A binder for this site faces a mixed chemical problem: it must cover a helical patch of oily and aromatic side chains while accommodating the polar and charged groups around it. The target is a nucleotide modification associated domain-containing protein from a prokaryotic dsDNA virus. All structures and binding outcomes here come from computation, not measurement.

The target sequence: MKHDHMIELMSDIMTEIMDTHRKGQKEYAMDEDNVFANFERIAEQTGFDKKMILWIYFMKHVDGIASYLRGHQSQREDVRGRLTDAMVYLSILWGMIDSEDMKYPNKSKYYYNRLKGETSNGIRETR

The starting minibinder, 63 residues long: SKKEEAAARAIKLLLIVYDDSGMGPEDAERLLRSVLRLINGRIADFSDDDIDQAVETFRELIK

The two are predicted to dock like this:
Amino acid sequence: MKHDHMIELMSDIMTEIMDTHRKGQKEYAMDEDNVFANFERIAEQTGFDKKMILWIYFMKHVDGIASYLRGHQSQREDVRGRLTDAMVYLSILWGMIDSEDMKYPNKSKYYYNRLKGETSNGIRETR
Amino acid sequence: SKKEEAAARAIKLLLIVYDDSGMGPEDAERLLRSVLRLINGRIADFSDDDIDQAVETFRELIK
């Protein structure tokens, strides 16, 4: 696959991630504006951090991807659905980290630099 | 003990996720092992026998 084709595919993947998140928010949030509500509720009940709760839901889809890679095709579900779900959970995890850094913006060099419009060091380096 | 409390918390977490997600029992057991391994050496120290015992407890609870 050529680089330009992969870039176009990434644009389509981003659209799929947003659509999948919107559908999930509409179905489970019940007019609630807090994207973290379900994770926070379970975190309160269990004493684990909400990022650990999210990790468990993410790992369910990782297990489905691993099953596909081992050759289990009996599920009749396209593995790209599980890939999309996994990427939605990682996007929510990024949101959880940003939300925490917003409370203490000087503790996170990455978040502070992004607020100022700077790219995180180590993600893009010009050499 | 810290070990018993941490195992009980991990079991409770997986019971909630199991009921909420519709995952199969074998998948839930595998995820419980993963959680216990992630917190091993951080919240509590688990031997392999401790992990096996926690999974057996979980298995009995979801029968």
């Amino acid at each position: 696959m050529k680089h330009d084709h992969m870039i176009e595919l990434m644009s389509d993947i981003m659209t799929e991630i947003m659509d999948t998140h919107r559908k999930g928010q509409k179905e489970y949030a019940m007019d609630e504006d807090n994207v973290f509500a379900n994770f926070e509720r379970i975190a309160e009940q269990t004493g684990f951090d909400k990022k650990m709760i999210l990790w468990i839901y993410f790992m369910k889809h990782v297990d489905g991807i691993a099953s596909y890679l081992r050759g289990h095709q009996s599920q009749r579900e396209d593995v790209r659905g599980r890939l999309t779900d996994a990427m939605v959970y990682l996007s929510i995890l990024w949101g959880m980290i940003d939300s925490e850094d917003m409370k203490y913006p000087n503790k996170s060099k990455y978040y502070y630099n992004r607020l100022k419009g700077e790219t995180s060091n180590g993600i893009r380096e010009t050499r | 003990s810290k070990k018993e409390e941490a195992a009980a918390r991990a079991i409770k977490l997986l019971l909630i996720v199991y009921d909420d997600s519709g995952m199969g029992p074998e998948d839930a057991e595998r995820l419980l092992r993963s959680v216990l391994r992630l917190i091993n050496g951080r919240i509590a120290d688990f031997s392999d026998d401790d992990i096996d015992q926690a999974v057996e407890t979980f298995r009995e609870l979801i029968k």

The binder's first two helices face the target's Ile42, Phe48, Ile53, Trp55, Ile56, Tyr57 and Met59, with the target's Gln45, Thr46, Lys60 and Asp63 offering polar partners. Each trial changes the binder and is compared with the baseline, the best design so far.

Does the S21Q, V35P, L38F variant bind more tightly than the baseline?

Prediction: No, binding is weaker. In the baseline, binder Ser21 touches target Lys60 and hydrogen-bonds to it through the backbone, while binder Val35 and Leu38 rest on target Ile56 and Trp55. The variant has no reliable placement, so its new contacts are unknown. Proline may disrupt the second helix.

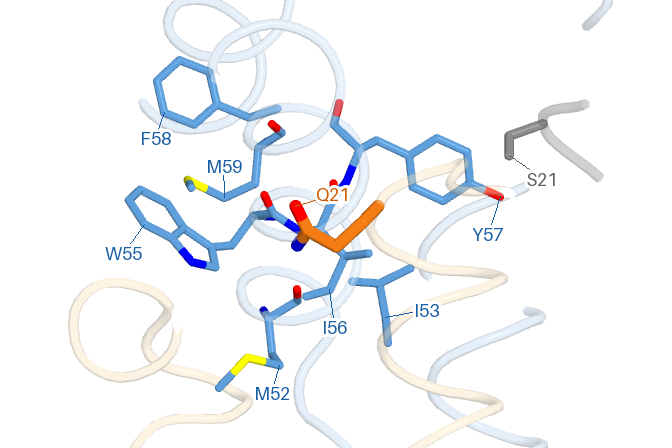
S21Q, overlaid on the earlier pose near target Ile56 and Tyr57, with the old side chain gray, the new one orange and target residues blue. In every panel, a dashed line is a polar contact in that particular model; only those that persist from model to model count as bonds in the text.

With A10F and V17R, does the binder become less sticky?

Prediction: Yes, much less sticky. Binder Ala10 only grazes target Phe48, and binder Val17 nestles against target Ile56 and Tyr57. The variant finds no convincing position, perhaps because arginine brings a charge into that oily contact.

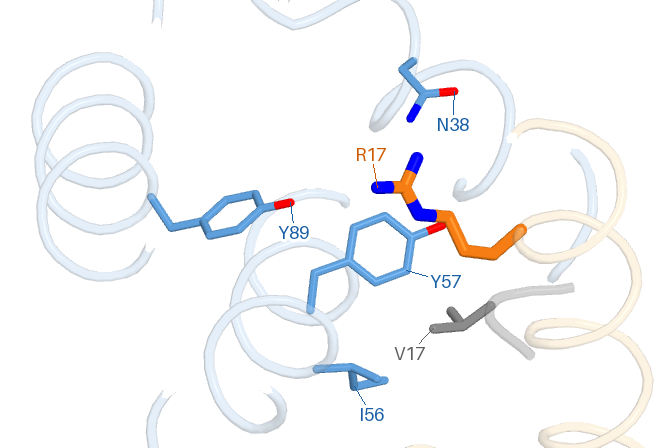
V17R beside target Ile56 and Tyr57.

Would L13I, L14Y and L38S hurt binding?

Prediction: Yes, badly. Binder Leu13 sits among target Thr46, Phe48 and Ile53, while binder Leu14 just brushes target Ile56. No dependable complex emerges. Serine probably covers target Trp55 poorly, though the other changes may matter as much.

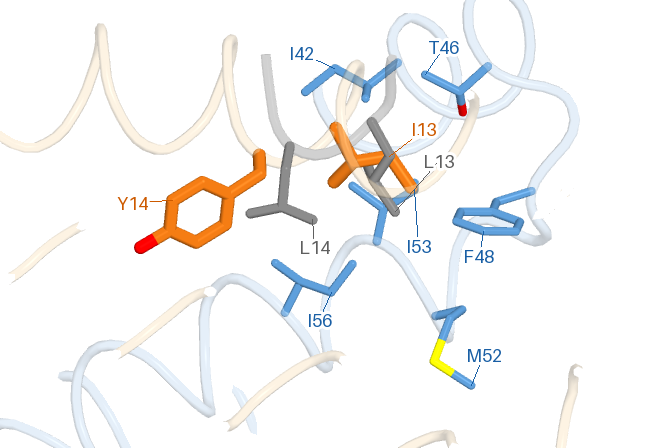
L13I and L14Y near target Phe48, Ile53 and Ile56.

Do L14I, I16M and D20N raise, lower or preserve binding?

Prediction: They lower it sharply. Binder Ile16 lies against target Ile42 and Gln45, and binder Asp20 hydrogen-bonds to target Tyr57. Asparagine is generally a weaker acceptor than aspartate, but with the variant's placement uncertain, these modest changes offer no clear explanation.

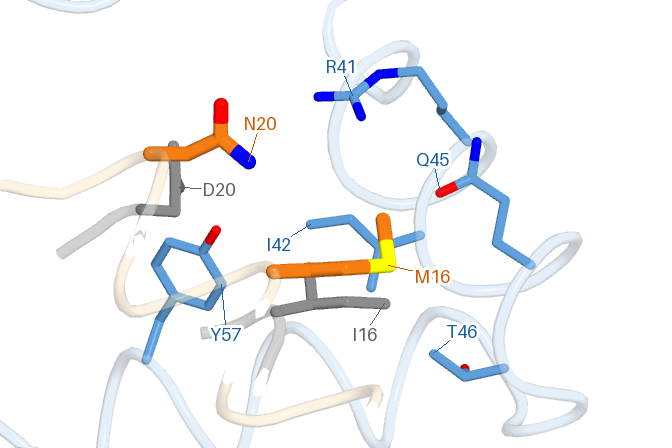
I16M and D20N near target Ile42, Gln45 and Tyr57.

Is binding tighter with L13W and V35Y?

Prediction: No, it is far weaker. Large rings with polar groups replace binder Leu13 and Val35, which face target Phe48, Ile53 and Ile56. The binder no longer docks convincingly, possibly because the rings crowd the patch or bury unpaired polar atoms.

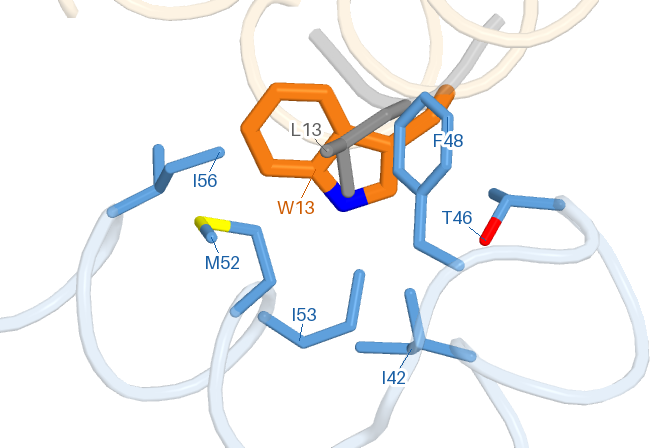
L13W among target Thr46, Phe48 and Ile53.

Do R9E, M23H and L38F make the binder less sticky?

Prediction: Yes, by a wide margin. Binder Arg9 leans on target Phe48 and hydrogen-bonds to the backbone of target Thr46 and Gly47, while binder Met23 touches target Lys60. Glutamate cannot donate hydrogen bonds as arginine does, which may help explain why no clear arrangement appears.

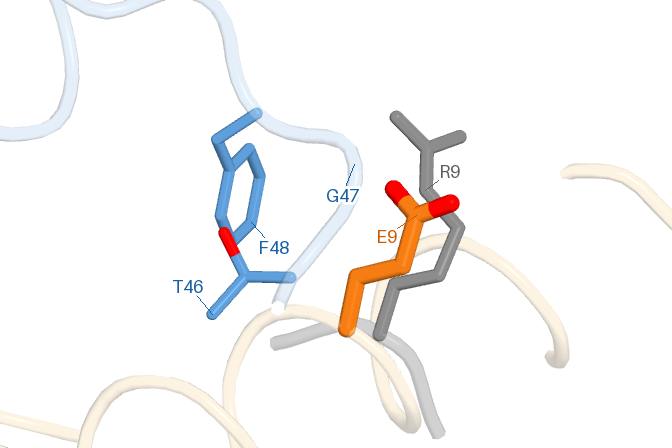
R9E beside target Thr46, Gly47 and Phe48.

Would V17I and D20M harm the interaction?

Prediction: Yes, they hurt. Isoleucine adds bulk where binder Val17 meets target Ile56 and Tyr57, and methionine gives up binder Asp20's carboxylate, the partner of that tyrosine. Either could matter, and the new contacts remain unresolved.

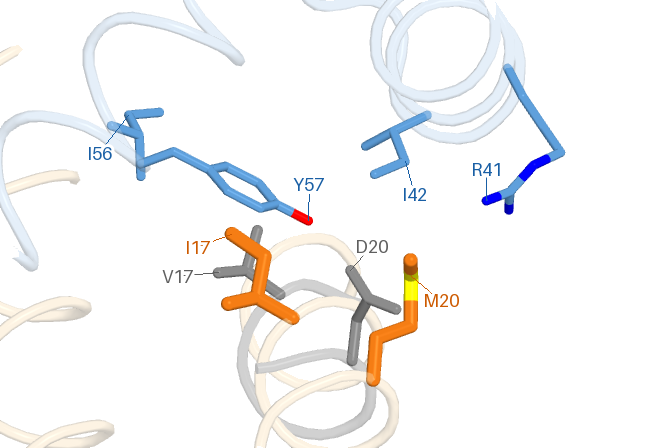
V17I and D20M near target Ile56 and Tyr57.

Which way do R9Y, D20N and L31D move binding?

Prediction: Steeply down, with no trustworthy bound structure. Besides altering two hydrogen-bonding residues, this trial puts a charge where binder Leu31 rests on target Met59. Burying aspartate there would probably be costly.

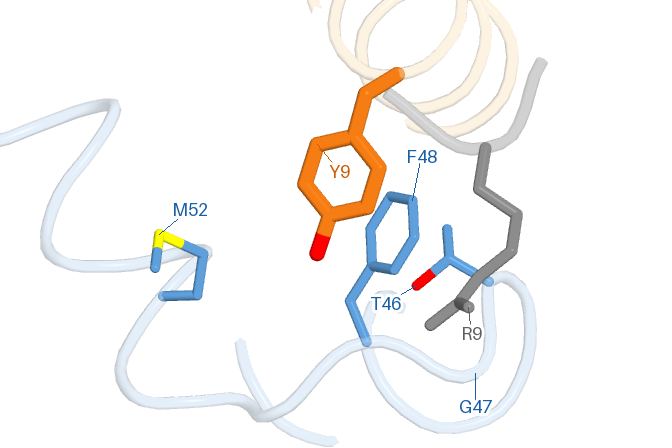
R9Y beside target Thr46, Gly47 and Phe48.

Does the A10N, R30I variant hold the target more tightly?

Prediction: No, far more weakly. Isoleucine cannot keep binder Arg30's salt bridge to target Asp63, and asparagine puts a polar group near target Phe48. Both are plausible costs, though the variant's position is too uncertain to tell.

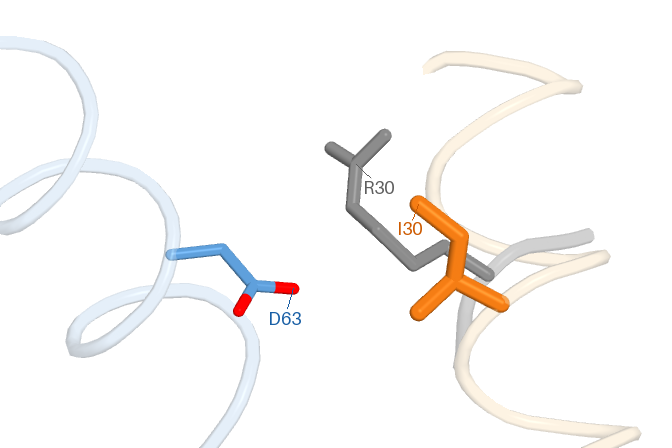
R30I near target Asp63.

With R30Y and L31W, does stickiness drop?

Prediction: Yes, the binder is less sticky. Tyrosine also lacks the charge to pair with target Asp63, and tryptophan may be too bulky for leucine's place on target Met59. No well-defined complex results.

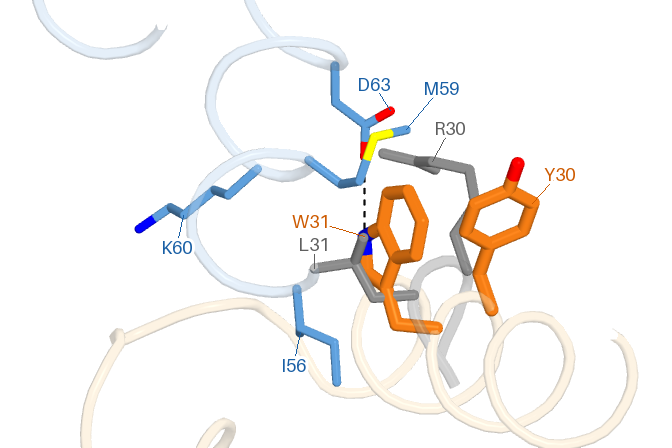
R30Y and L31W near target Met59, Lys60 and Asp63.

Would R9S, L13V and L31K hurt?

Prediction: Yes, severely, leaving the binder without a settled position. Serine and valine shorten two side chains that reach target Phe48, and lysine brings charge toward target Met59. Lost nonpolar contact is a reasonable guess.

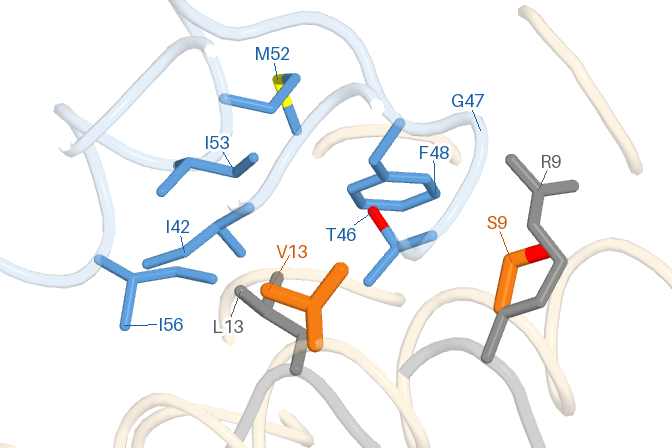
R9S and L13V near target Thr46, Phe48 and Ile53.

Do K12R and L38P raise, lower or preserve binding?

Prediction: They lower it greatly, and docking becomes unreliable. Binder Lys12 hydrogen-bonds to the backbone of target Gln45, which arginine could in principle do too. Proline, inside the helix that meets target Trp55, is the likelier cause.

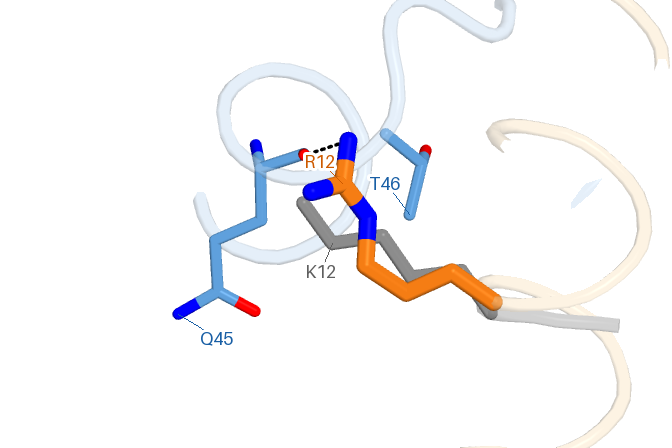
K12R beside target Gln45 and Thr46.

Does the S21E, M23L variant bind more tightly?

Prediction: Yes, it does. Where serine offered a backbone hydrogen bond, binder Glu21 forms a salt bridge with target Lys60 and lies against both it and target Tyr57. Binder Leu23 keeps methionine's contact with that lysine. Elsewhere, binder Ile43 reaches target Phe48 and binder Leu13 leaves target Thr46. The charge pair plausibly helps, although the changes are not tested separately. Both enter the baseline.

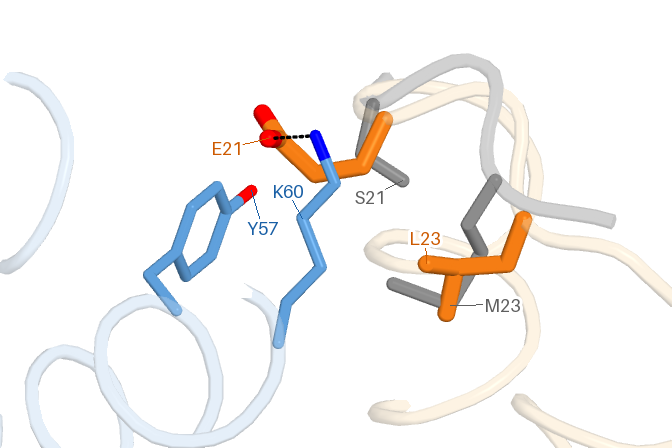
S21E and M23L beside target Tyr57 and Lys60.

Is the binder less sticky with R30E and I39F?

Prediction: Yes, less sticky. Binder Phe39 extends isoleucine's contact with target Phe48 to target Met52 and Ile56, but binder Glu30 loses the salt bridge to target Asp63 and finds no lasting partner. Binder Leu13 gains target Ile56, while binder Arg9 and Leu38 slip off target Gly47 and Met52 respectively. The charge reversal may outweigh the extra packing, and the baseline stands.

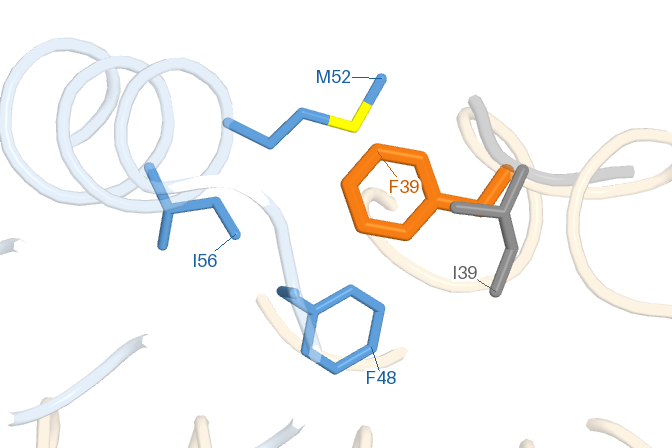
I39F against target Phe48, Met52 and Ile56.

Would L13N and E21L damage binding?

Prediction: Yes, heavily, and no credible placement remains. Asparagine puts a polar group against target Phe48 and Ile53, while leucine removes the charge paired with target Lys60. Each seems mismatched to its surroundings.

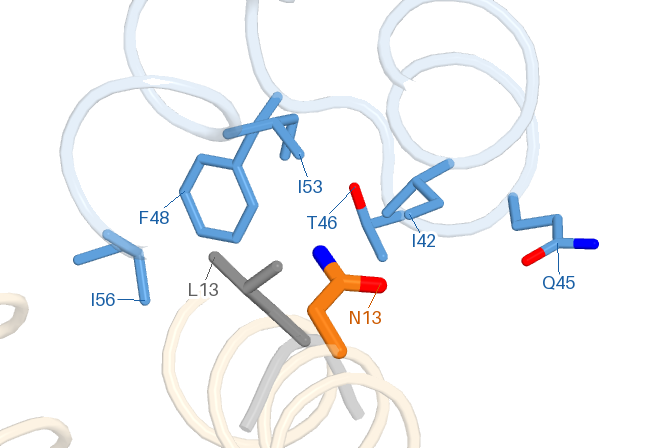
L13N, overlaid on the earlier pose near target Phe48 and Ile53.

What do V35F and D50E do to binding?

Prediction: They raise it greatly. Valine reaches only target Ile56, whereas binder Phe35 spans target Phe48, Met52 and Ile56. Target Met52 also trades contact with binder Leu38 for binder Ile43. Binder position 50 has no steady target contact before or after, so the ring is the likelier contributor. The earlier tyrosine at 35 may have suffered from its hydroxyl or from the accompanying L13W. Both changes join the baseline.

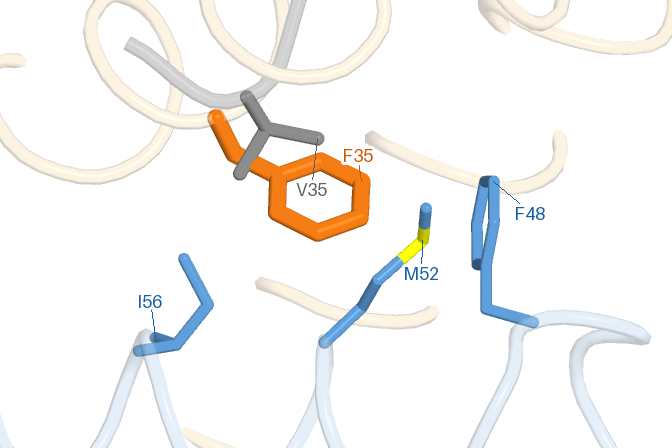
V35F against target Phe48, Met52 and Ile56.

Is binding tighter with A6V, L13F and I39L?

Prediction: Yes, tighter. Binder Phe13 exchanges leucine's contact with target Phe48 for target Ile42, Thr46 and Ile56, keeping Ile53. Binder Val6 rests on target Phe48, which alanine only skimmed, and binder Leu39 keeps that ring while adding target Met52. Binder Ile43 leaves the ring. Broader nonpolar coverage probably explains the gain, and all three changes carry forward.

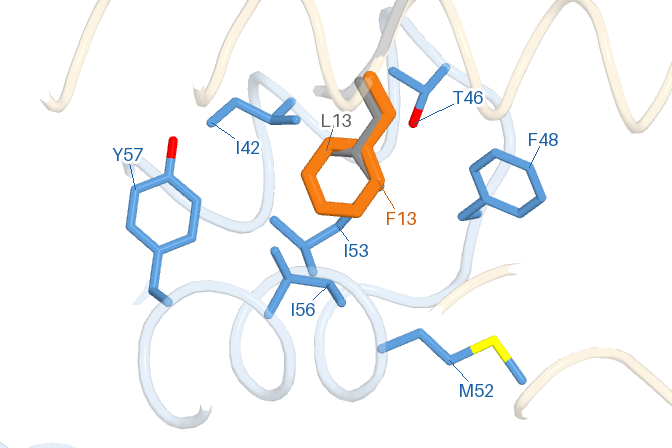
L13F among target Ile42, Thr46, Ile53 and Ile56.

With F13L and F35L, does the binder lose stickiness?

Prediction: Yes, it is less sticky. Binder Leu13 returns to target Phe48 and keeps Ile53 but gives up Ile42, Thr46 and Ile56. Binder Leu35 keeps target Met52 and Ile56 but misses Phe48. Nearby, binder Val6, Leu31 and Leu39 lose contacts while Arg9, Leu14 and Leu38 gain some. Together, the rings appear to fill this surface better than leucines, so they stay.

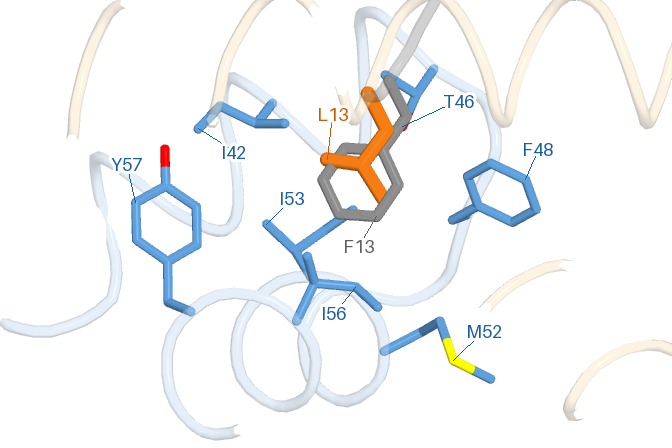
F13L among target Ile42, Phe48, Ile53 and Ile56.

The best design overall carries A6V, L13F, S21E, M23L, V35F, I39L and D50E. Its modelled interface is well defined, and it is predicted to bind far better than the start.

The final sequence: SKKEEVAARAIKFLLIVYDDEGLGPEDAERLLRSFLRLLNGRIADFSDDEIDQAVETFRELIK

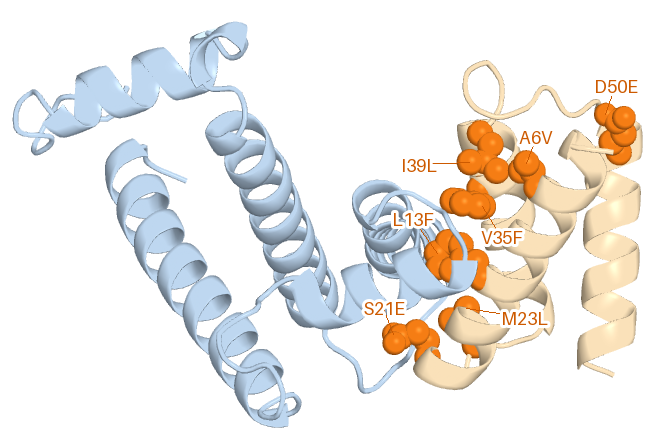
The final complex, with the target pale blue, the binder pale orange and side chains that differ from the start as orange spheres.

The predictions favor broad nonpolar coverage of target Ile42, Phe48, Met52, Ile53 and Ile56. Phenylalanines at binder positions 13 and 35 supply much of it, supported by Val6, Ala10, Ile16, Val17, Leu39 and Ile43. Binder leucines at 31 and 38 cover target Met59 and Trp55.

Around that patch, they favor glutamate at binder position 21 and leucine at 23 against target Lys60, aspartate at 20 for target Tyr57, and binder Arg9 and Lys12 for the target backbone at Thr46 and Gln45. Binder Arg30 is worth keeping, since every variant replacing it fares worse, although its salt bridge is not among the final contacts.

They argue against proline in the second helix, charged or polar groups facing the oily patch, and tryptophan at binder positions 13 or 31. Because every trial combines changes, these single-position preferences remain inferences.